Interviewer: The target is the retrovirus-related Pol polyprotein from transposon TNT 1-94 of Lithospermum erythrorhizon, possibly just one domain: MGGKSLKVENFTRRNSFSLWQIKVRALLKREGFWTPLLKPAPNPEPENMAHSMLLLSLEDDIIAEVSEQDIVAELWCKLENLYMTKSLTNKLILKQRLFGLRM

The starting antibody Fv, with heavy (HC) and light (LC) chains each numbered sequentially, is: VH: QVQLQQSGDDLVKPGASVKLSCKASGYTFTDYWMDWIKQRPGQGLEWIGRIYPGNGETYYNEIFKGKATLTVDISSSTAYIQLSSLSSEDSAVYFCARGDRRYPSDAYWGQGTSVTVSS VL: DIQMTQSPASLSASVGETVTITCRTSGDVFFPLAWYQQKQGKSPQLLVYNAEFLEDGVPSRFSGSGSVTQYTLKISSLQPEDFGNYYCQHKTYSSYTFGGGTKVEIK

A model of the two together, with the target as the first chain:
Amino acid sequence: MGGKSLKVENFTRRNSFSLWQIKVRALLKREGFWTPLLKPAPNPEPENMAHSMLLLSLEDDIIAEVSEQDIVAELWCKLENLYMTKSLTNKLILKQRLFGLRM
Amino acid sequence: QVQLQQSGDDLVKPGASVKLSCKASGYTFTDYWMDWIKQRPGQGLEWIGRIYPGNGETYYNEIFKGKATLTVDISSSTAYIQLSSLSSEDSAVYFCARGDRRYPSDAYWGQGTSVTVSS
Amino acid sequence: DIQMTQSPASLSASVGETVTITCRTSGDVFFPLAWYQQKQGKSPQLLVYNAEFLEDGVPSRFSGSGSVTQYTLKISSLQPEDFGNYYCQHKTYSSYTFGGGTKVEIK
């Protein structure tokens, strides 16, 4: 329903995945949809709502990349796999190249 | 009832290959990940890799790339691991475990298959 | 990859004591750690998932807690059947990491 608005900016390839993830987790907790990511329940409706909230927090080109993840916990894990590890690795590689950590 | 039945123990020579199986029953084989875990005698647990039978998507621990190959046969609900170029370091118990898409833990494990590599 | 440091490597305790096992991660994790028990010659058994949730059938004397980079398994009122090895575990979409293990021996 249009009475609630998402206050978190969408995740894009240009903003911080880590900061976005912190904010979205806070939103999901506030709205009562964090627990469905962690603990399976017989009623799928809260899990489906959490999935929708997460998906709608993504820019369109990112949605296209993760559209096959129809389970919210799996979607969250896929996003981490694609964007958290790669970003951290790139930062560490750049630091190693700039400062010559082998030396 | 979810069950993972692993193939019998093997005694093999260095340099050979072995293919171990894990037959699944009691659930829809294509809807869950299958993880493979190695445990050398007296040692801890070491993840080898995982495969999703529904689409063949496969991930490996870097140290097992080139050593282990994961496959499935959907028609028999069986997962396989092939270990190549065997050496004494490969002597271990190998477990299969079912990975749930919904949470990050494996609640169901096979009984393990012991592989012994001896000259 | 997330690295995990599990401590202690071994401990001895008497029946009825409370013991604590700790797992530290090299970075923040979304799916908080799981804990497994493995008795000699047996397959691992899941005790705790997502840091704090007990798997069905696990006695309530087991509890998990922790967040960010430090996670704990607590065994209250240790029983003879609780001796064995304990492992923490972290999983991403594409990788799986176990802690080094803790051997729990009953005096």
């Amino acid at each position: 329903m249009g009475g609630k608005s998402l206050k978190v900016e969408n995740f894009t390839r240009r903003n911080s995945f880590s900061l976005w993830q912190i904010k979205v987790r806070a939103l999901l907790k506030r709205e009562g949809f964090w627990t469905p990511l962690l603990k399976p329940a017989p009623n799928p409706e809260p899990e489906n709502m959490a999935h929708s909230m997460l998906l709608l927090s993504l820019e369109d080109d990112i949605i296209a990349e993760v559209s096959e993840q129809d389970i919210v916990a799996e979607l969250w894990c896929k996003l981490e796999n694609l964007y958290m590890t790669k970003s951290l690795t790139n930062k560490l590689i750049l630091k190693q190249r700039l400062f010559g950590l082998r030396m | 009832q979810v069950q993972l039945q692993q193939s019998g123990d093997d005694l093999v020579k260095p340099g050979a290959s072995v293919k171990l199986s894990c037959k699944a029953s009691g659930y829809t084989f294509t809807d869950y990940w299958m993880d493979w875990i190695k445990q050398r005698p007296g040692q801890g647990l070491e993840w080898i890799g995982r495969i999703y039978p529904g689409n063949g998507e496969t991930y490996y621990n870097e140290i097992f790339k080139g050593k282990a190959t994961l496959t499935v046969d959907i028609s028999s609900s069986t997962a396989y691991i092939q270990l190549s170029s065997l050496s004494s370091e490969d002597s271990a118990v190998y477990f299969c475990a079912r990975g749930d898409r919904r949470y990050p833990s494996d609640a169901y494990w096979g009984q393990g298959t012991s592989v012994t590599v001896s000259s | 990859d997330i690295q995990m440091t599990q401590s202690p490597a071994s401990l001895s305790a008497s029946v009825g004591e409370t013991v604590t096992i700790t797992c530290r991660t090299s970075g923040d994790v979304f799916f908080p750690l799981a804990w497994y028990q493995q008795k000699q010659g047996k397959s691992p058994q899941l005790l705790v998932y997502n840091a704090e949730f007990l798997e069905d059938g696990v006695p309530s004397r087991f509890s998990g807690s922790g967040s960010v980079t430090q996670y704990t398994l607590k065994i209250s009122s240790l029983q003879p059947e609780d001796f064995g090895n304990y492992y923490c575990q972290h999983k991403t979409y594409s990788s799986y990491t176990f802690g080094g293990g803790t051997k729990v021996e009953i005096k």

Designer: Every structure and outcome here is a computed prediction, with nothing measured in a lab.

Interviewer: Does HC Y52R improve the fit with the target?

Designer: Yes, predicted binding improves. In CDR-H2, Tyr52 has no steady target contact, whereas arginine forms a salt bridge with target Glu74. HC Arg101 also gains packing against that glutamate, while LC Tyr93 loses it. A long, positive side chain seems to suit this acidic spot. This becomes the working design.

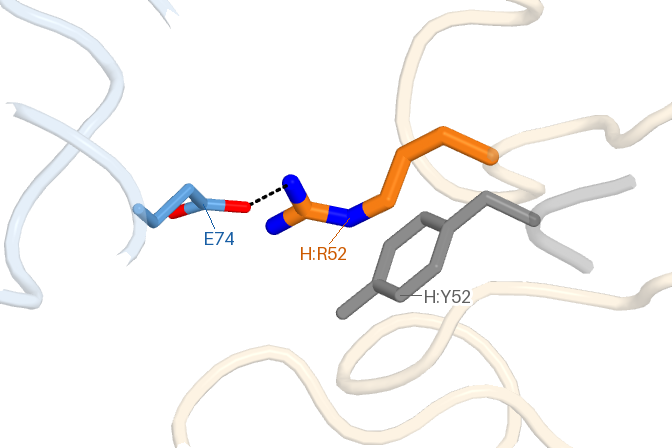
HC Y52R beside target Glu74, with the old side chain gray, the new one orange and target residues blue. These views use one predicted model apiece and draw its polar contacts as dashes; the text goes by what most predictions agree on, which may be fewer bonds.

Interviewer: What's the predicted effect of LC P32F?

Designer: Positive. In CDR-L1, Pro32 only grazes target Leu38, but phenylalanine lies against Leu37, Leu38, Trp76 and Cys77, probably filling a hydrophobic patch. The pose shifts: HC Arg102 gains a hydrogen bond to the backbone of target Ala41, and HC Glu57 loses its salt bridge with target Lys78. The change joins the working design.

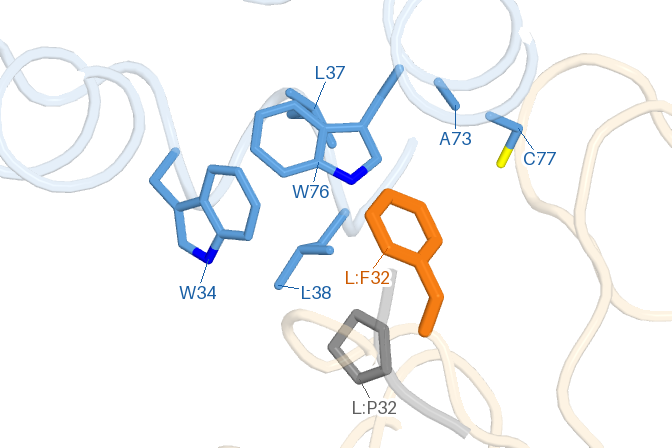
LC P32F near target Leu37, Leu38, Trp76 and Cys77, with the old binder laid onto the new pose.

Interviewer: Does binding get worse or better with LC F30Y?

Designer: Much worse, the prediction says. Phe30 in CDR-L1 nestles against target Gln21, Ile22, Arg25, Trp34 and Trp76, and tyrosine keeps only Arg25. The added hydroxyl may be too bulky or polar for this snug site, so Phe30 stays.

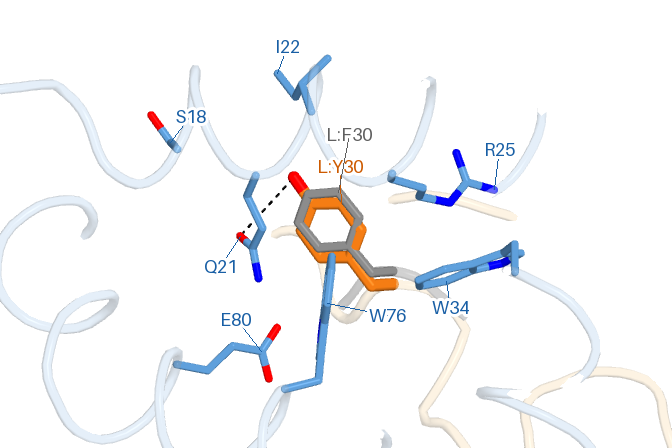
LC F30Y among target Gln21, Ile22, Arg25, Trp34 and Trp76.

Interviewer: Does HC A107D improve the interface?

Designer: No, predicted binding is about the same. Neither alanine nor aspartate at this CDR-H3 position steadily touches the target, which may be why the charge matters little. HC Trp33 gains a hydrogen bond to target Glu74, without evident benefit. The working design keeps alanine.

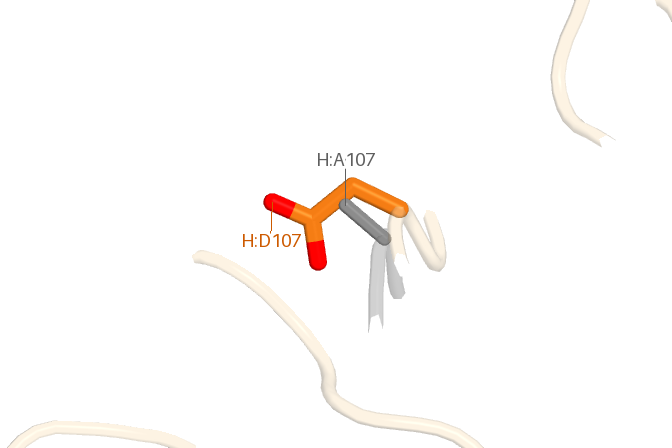
HC A107D, with no target residue close enough to be drawn.

Interviewer: What effect is expected from HC R101M?

Designer: A negative one. Arg101 in CDR-H3 forms salt bridges with target Asp70 and Glu74 and leans on Ile71 and Glu74. Methionine preserves the packing but cannot pair with the acids. That suggests the charge matters beyond the long side chain, and arginine stays.

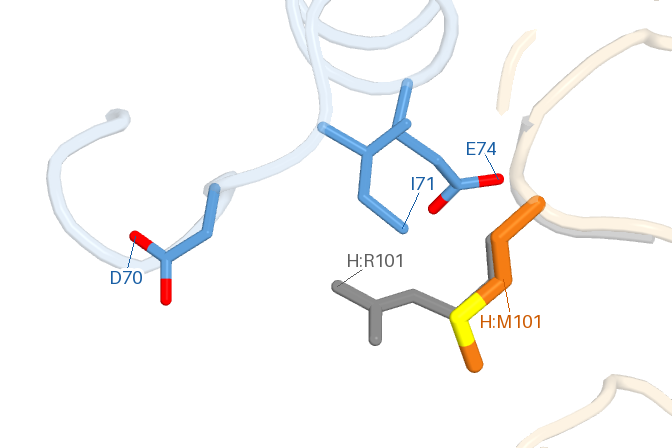
HC R101M beside target Asp70, Ile71 and Glu74.

Interviewer: Is the HC R102I variant predicted to bind worse or better?

Designer: Far worse. Arg102, also in CDR-H3, rests on target Pro40 and Ile71, hydrogen-bonds to the Ala41 backbone and pairs with Glu47. With isoleucine, the complex has no reliable predicted arrangement, so I can't describe new contacts. A short, branched hydrocarbon presumably cannot replace arginine's reach and polar tip. The change is dropped.

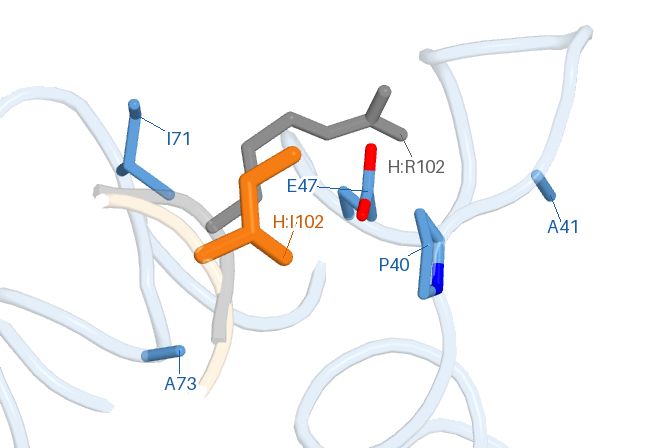
HC R102I with target Pro40, Ala41, Glu47 and Ile71.

Interviewer: Does LC D28K make the surfaces more complementary?

Designer: No, modelled binding worsens. Asp28 in CDR-L1 just brushes target Glu80 and Met84, and lysine finds no steady partner. Nearby LC Phe30 loses target Gln21 and Ile22, and HC Arg102 loses Pro40. The cost may be indirect, though the contacts at position 28 don't explain it. Aspartate stays.

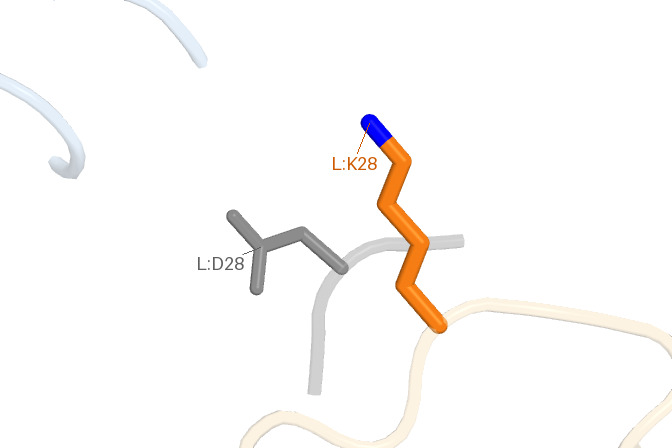
LC D28K, with no target residue near enough to show.

Interviewer: What's the predicted effect of HC R101D?

Designer: Negative, strongly so. Aspartate still touches target Glu74, but puts a like charge beside it and gives up arginine's salt bridges and Ile71 packing. HC Arg102 also loses its bond to target Ala41. Repulsion plausibly explains why this costs more than neutral methionine. Arg101 remains.

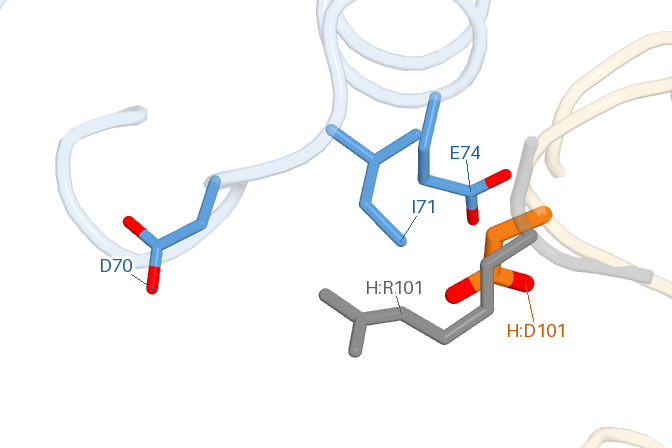
HC R101D near target Asp70, Ile71 and Glu74.

Interviewer: Can you tell me whether binding gets worse or better with LC Y93D?

Designer: Worse, most likely. In the working design, Tyr93 in CDR-L3 hydrogen-bonds to target Gln69 and spreads across Gln69, Glu74, Cys77, Lys78 and Asn81. Aspartate touches only Lys78, with no salt bridge. The broad ring seems more useful here than a negative charge, so it stays.

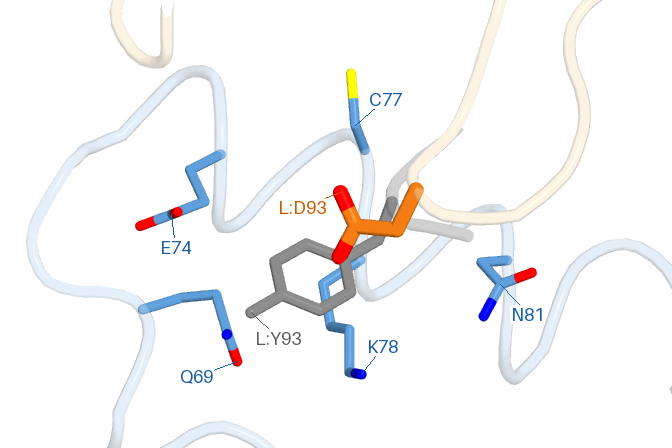
LC Y93D with target Gln69, Glu74, Cys77, Lys78 and Asn81.

Interviewer: Does LC F32Y improve the fit?

Designer: No, predicted binding weakens. Tyrosine keeps target Cys77 but leaves Leu37, Leu38 and Trp76, instead touching and hydrogen-bonding to Glu80. The pose shifts, and HC Arg102 loses target Pro40 and Ala41. I infer that the hydroxyl draws the ring away from the hydrophobic patch, and the new polar contacts don't compensate. Phe32 is retained.

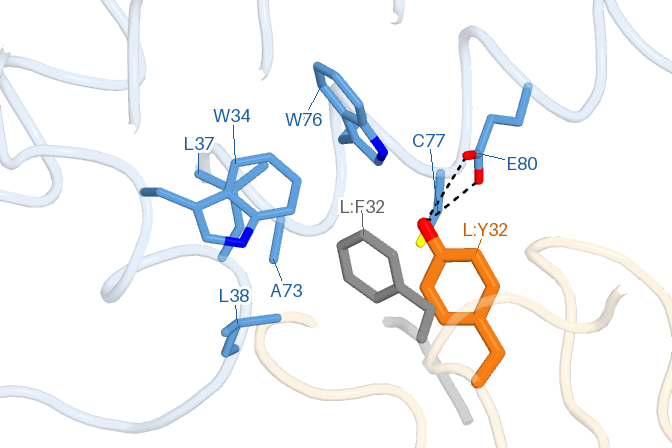
LC F32Y among target Leu37, Leu38, Trp76, Cys77 and Glu80.

Interviewer: What's the computed effect of HC R102Y?

Designer: Strongly negative. Tyrosine preserves the packing on target Pro40 and Ile71, but loses the Glu47 salt bridge and the Ala41 backbone bond. Together with isoleucine, this suggests that packing is insufficient without arginine's charged, hydrogen-bonding tip. Arg102 stays.

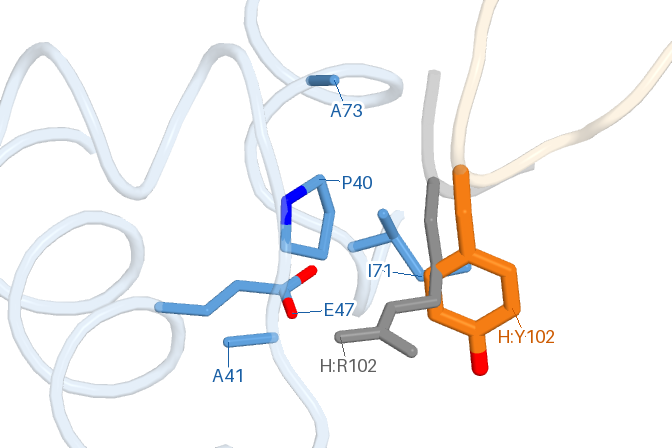
HC R102Y beside target Pro40, Ala41, Glu47 and Ile71.

Interviewer: Does HC Y103I make binding worse or better?

Designer: Better, according to the prediction. Both side chains sit against target Pro40 from CDR-H3, so the aromatic ring appears dispensable. Elsewhere, LC Thr92 gains packing on target Glu80 and Asn81. The smaller residue may let the binder settle differently, but its own contacts don't explain the gain. Ile103 enters the working design.

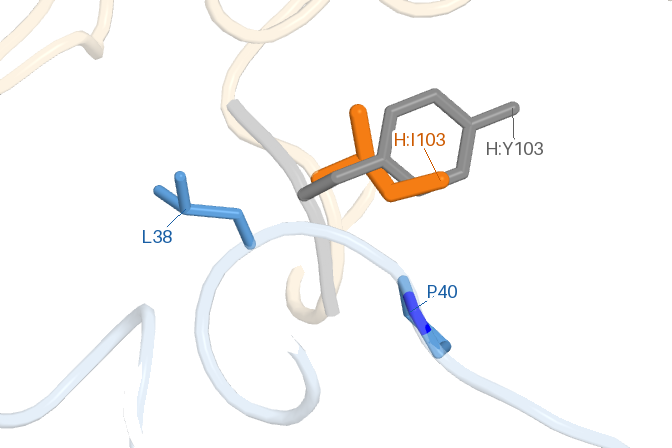
HC Y103I near target Leu38 and Pro40.

Interviewer: Does LC F32P, restoring the starting residue, improve the interface?

Designer: No, predicted binding worsens sharply. Proline gives up target Leu37, Leu38, Trp76 and Cys77 and makes no steady contact. LC Phe31 picks up Leu37 and Trp76 but loses Arg25, while LC Phe30 loses Trp34. A neighbor apparently can't cover this patch without a cost, so Phe32 stays.

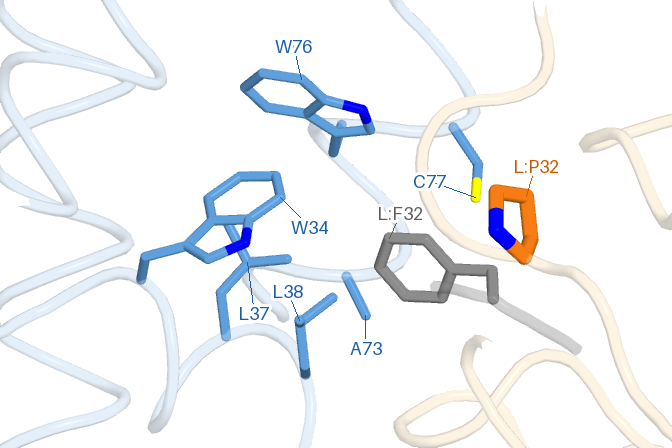
LC F32P with target Leu37, Leu38, Trp76 and Cys77.

Interviewer: What's the expected effect of LC T92S?

Designer: Neutral. Thr92 in CDR-L3 rests against target Glu80 and Asn81 and hydrogen-bonds to Asn81. Serine, a methyl group smaller, only skims those residues and Cys77. Threonine's closer contacts therefore seem to contribute little, though the working design keeps it.

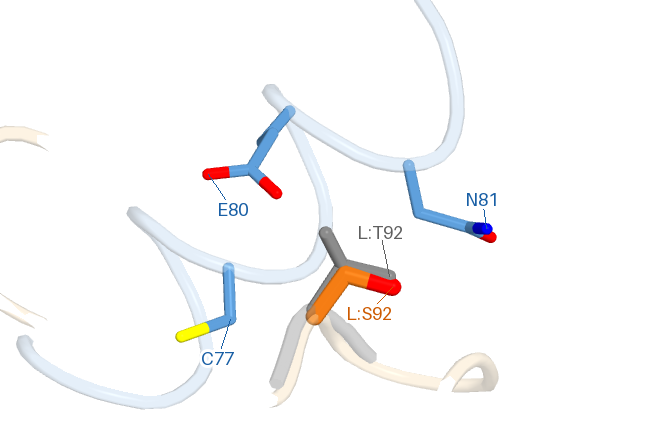
LC T92S beside target Cys77, Glu80 and Asn81.

Interviewer: Is binding worse or better with the LC F31I variant?

Designer: Much worse, most likely. Phe31 in CDR-L1 spans target Arg25, Trp34 and Leu38, while isoleucine reaches only Leu38. HC Pro104 and LC Thr92 lose packing too. Hydrophobicity alone seems insufficient, perhaps because a flat ring lies better against arginine and tryptophan. Phenylalanine remains.

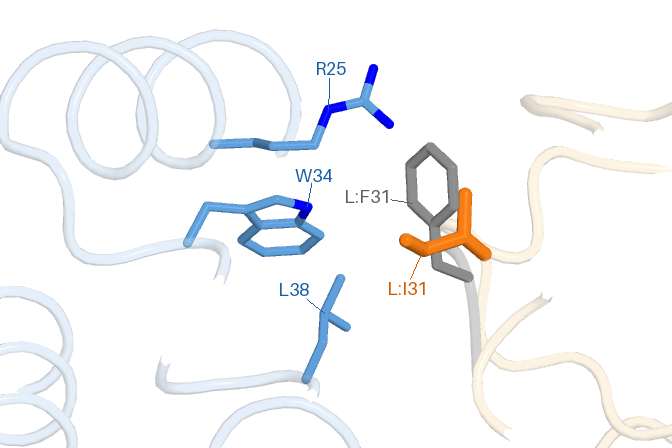
LC F31I near target Arg25, Trp34 and Leu38.

Interviewer: Does HC P104Y improve complementarity?

Designer: No, computed binding worsens. Pro104 in CDR-H3 touches target Cys77, and tyrosine adds Glu74. However, LC Ile2 loses target Met84, LC Phe30 loses Ile22 and LC Thr92 loses Glu80. The extra bulk, or the loss of proline's rigidity, may unsettle the light chain's fit. Proline stays.

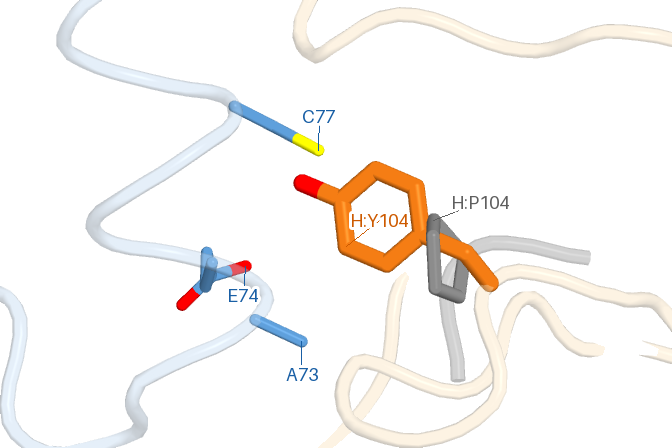
HC P104Y beside target Ala73, Glu74 and Cys77.

Interviewer: What's the predicted effect of LC F32M?

Designer: Roughly neutral. Methionine holds on to target Leu38 and Trp76, though not Leu37 or Cys77. Given how proline and tyrosine fare, this site seems to need a sizable nonpolar side chain that reaches the patch, aromatic or not. The working design keeps Phe32.

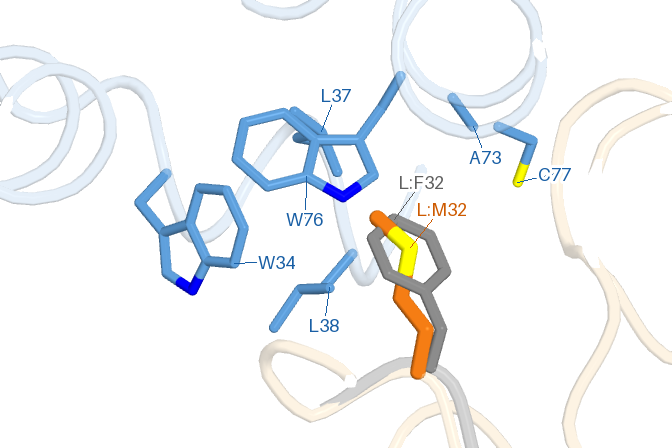
LC F32M among target Leu37, Leu38, Trp76 and Cys77.

Interviewer: Which design is best overall?

Designer: The one carrying HC Y52R, LC P32F and HC Y103I. It is predicted to bind far better than the start, with a confidently modelled interface. Its sequence is: VH: QVQLQQSGDDLVKPGASVKLSCKASGYTFTDYWMDWIKQRPGQGLEWIGRIRPGNGETYYNEIFKGKATLTVDISSSTAYIQLSSLSSEDSAVYFCARGDRRIPSDAYWGQGTSVTVSS VL: DIQMTQSPASLSASVGETVTITCRTSGDVFFFLAWYQQKQGKSPQLLVYNAEFLEDGVPSRFSGSGSVTQYTLKISSLQPEDFGNYYCQHKTYSSYTFGGGTKVEIK

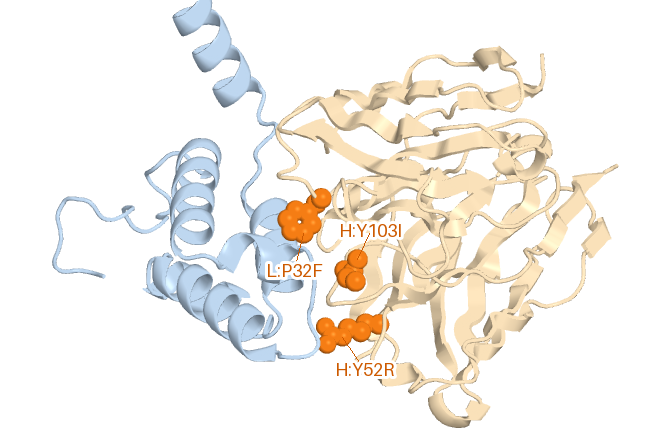
The final complex, with the target pale blue, the binder pale orange and side chains that differ from the start as orange spheres.

Interviewer: What does this target want from a binder?

Designer: The predictions favor nonpolar coverage of the helical surface around target Ile22, Trp34, Leu37, Leu38 and Trp76. That means phenylalanine at LC 30 and 31, and phenylalanine or methionine at LC 32. LC Tyr93 supplies a broad ring across target Glu74 to Asn81.

They also favor positive charge facing the target's acids: HC Arg101 for Asp70 and Glu74, and HC Arg102 for Glu47. Arginine is preferred at HC 52 too, although its salt bridge isn't among the final design's steady contacts. Isoleucine suits HC 103, against target Pro40.

The changes to avoid, on these predictions, are adding hydroxyls at LC 30 or 32, shrinking LC 31 or 93, putting proline at LC 32, and removing or reversing the charges at HC 101 and 102. Lysine at LC 28 and tyrosine at HC 104 are also disfavored, apparently because they cost packing elsewhere.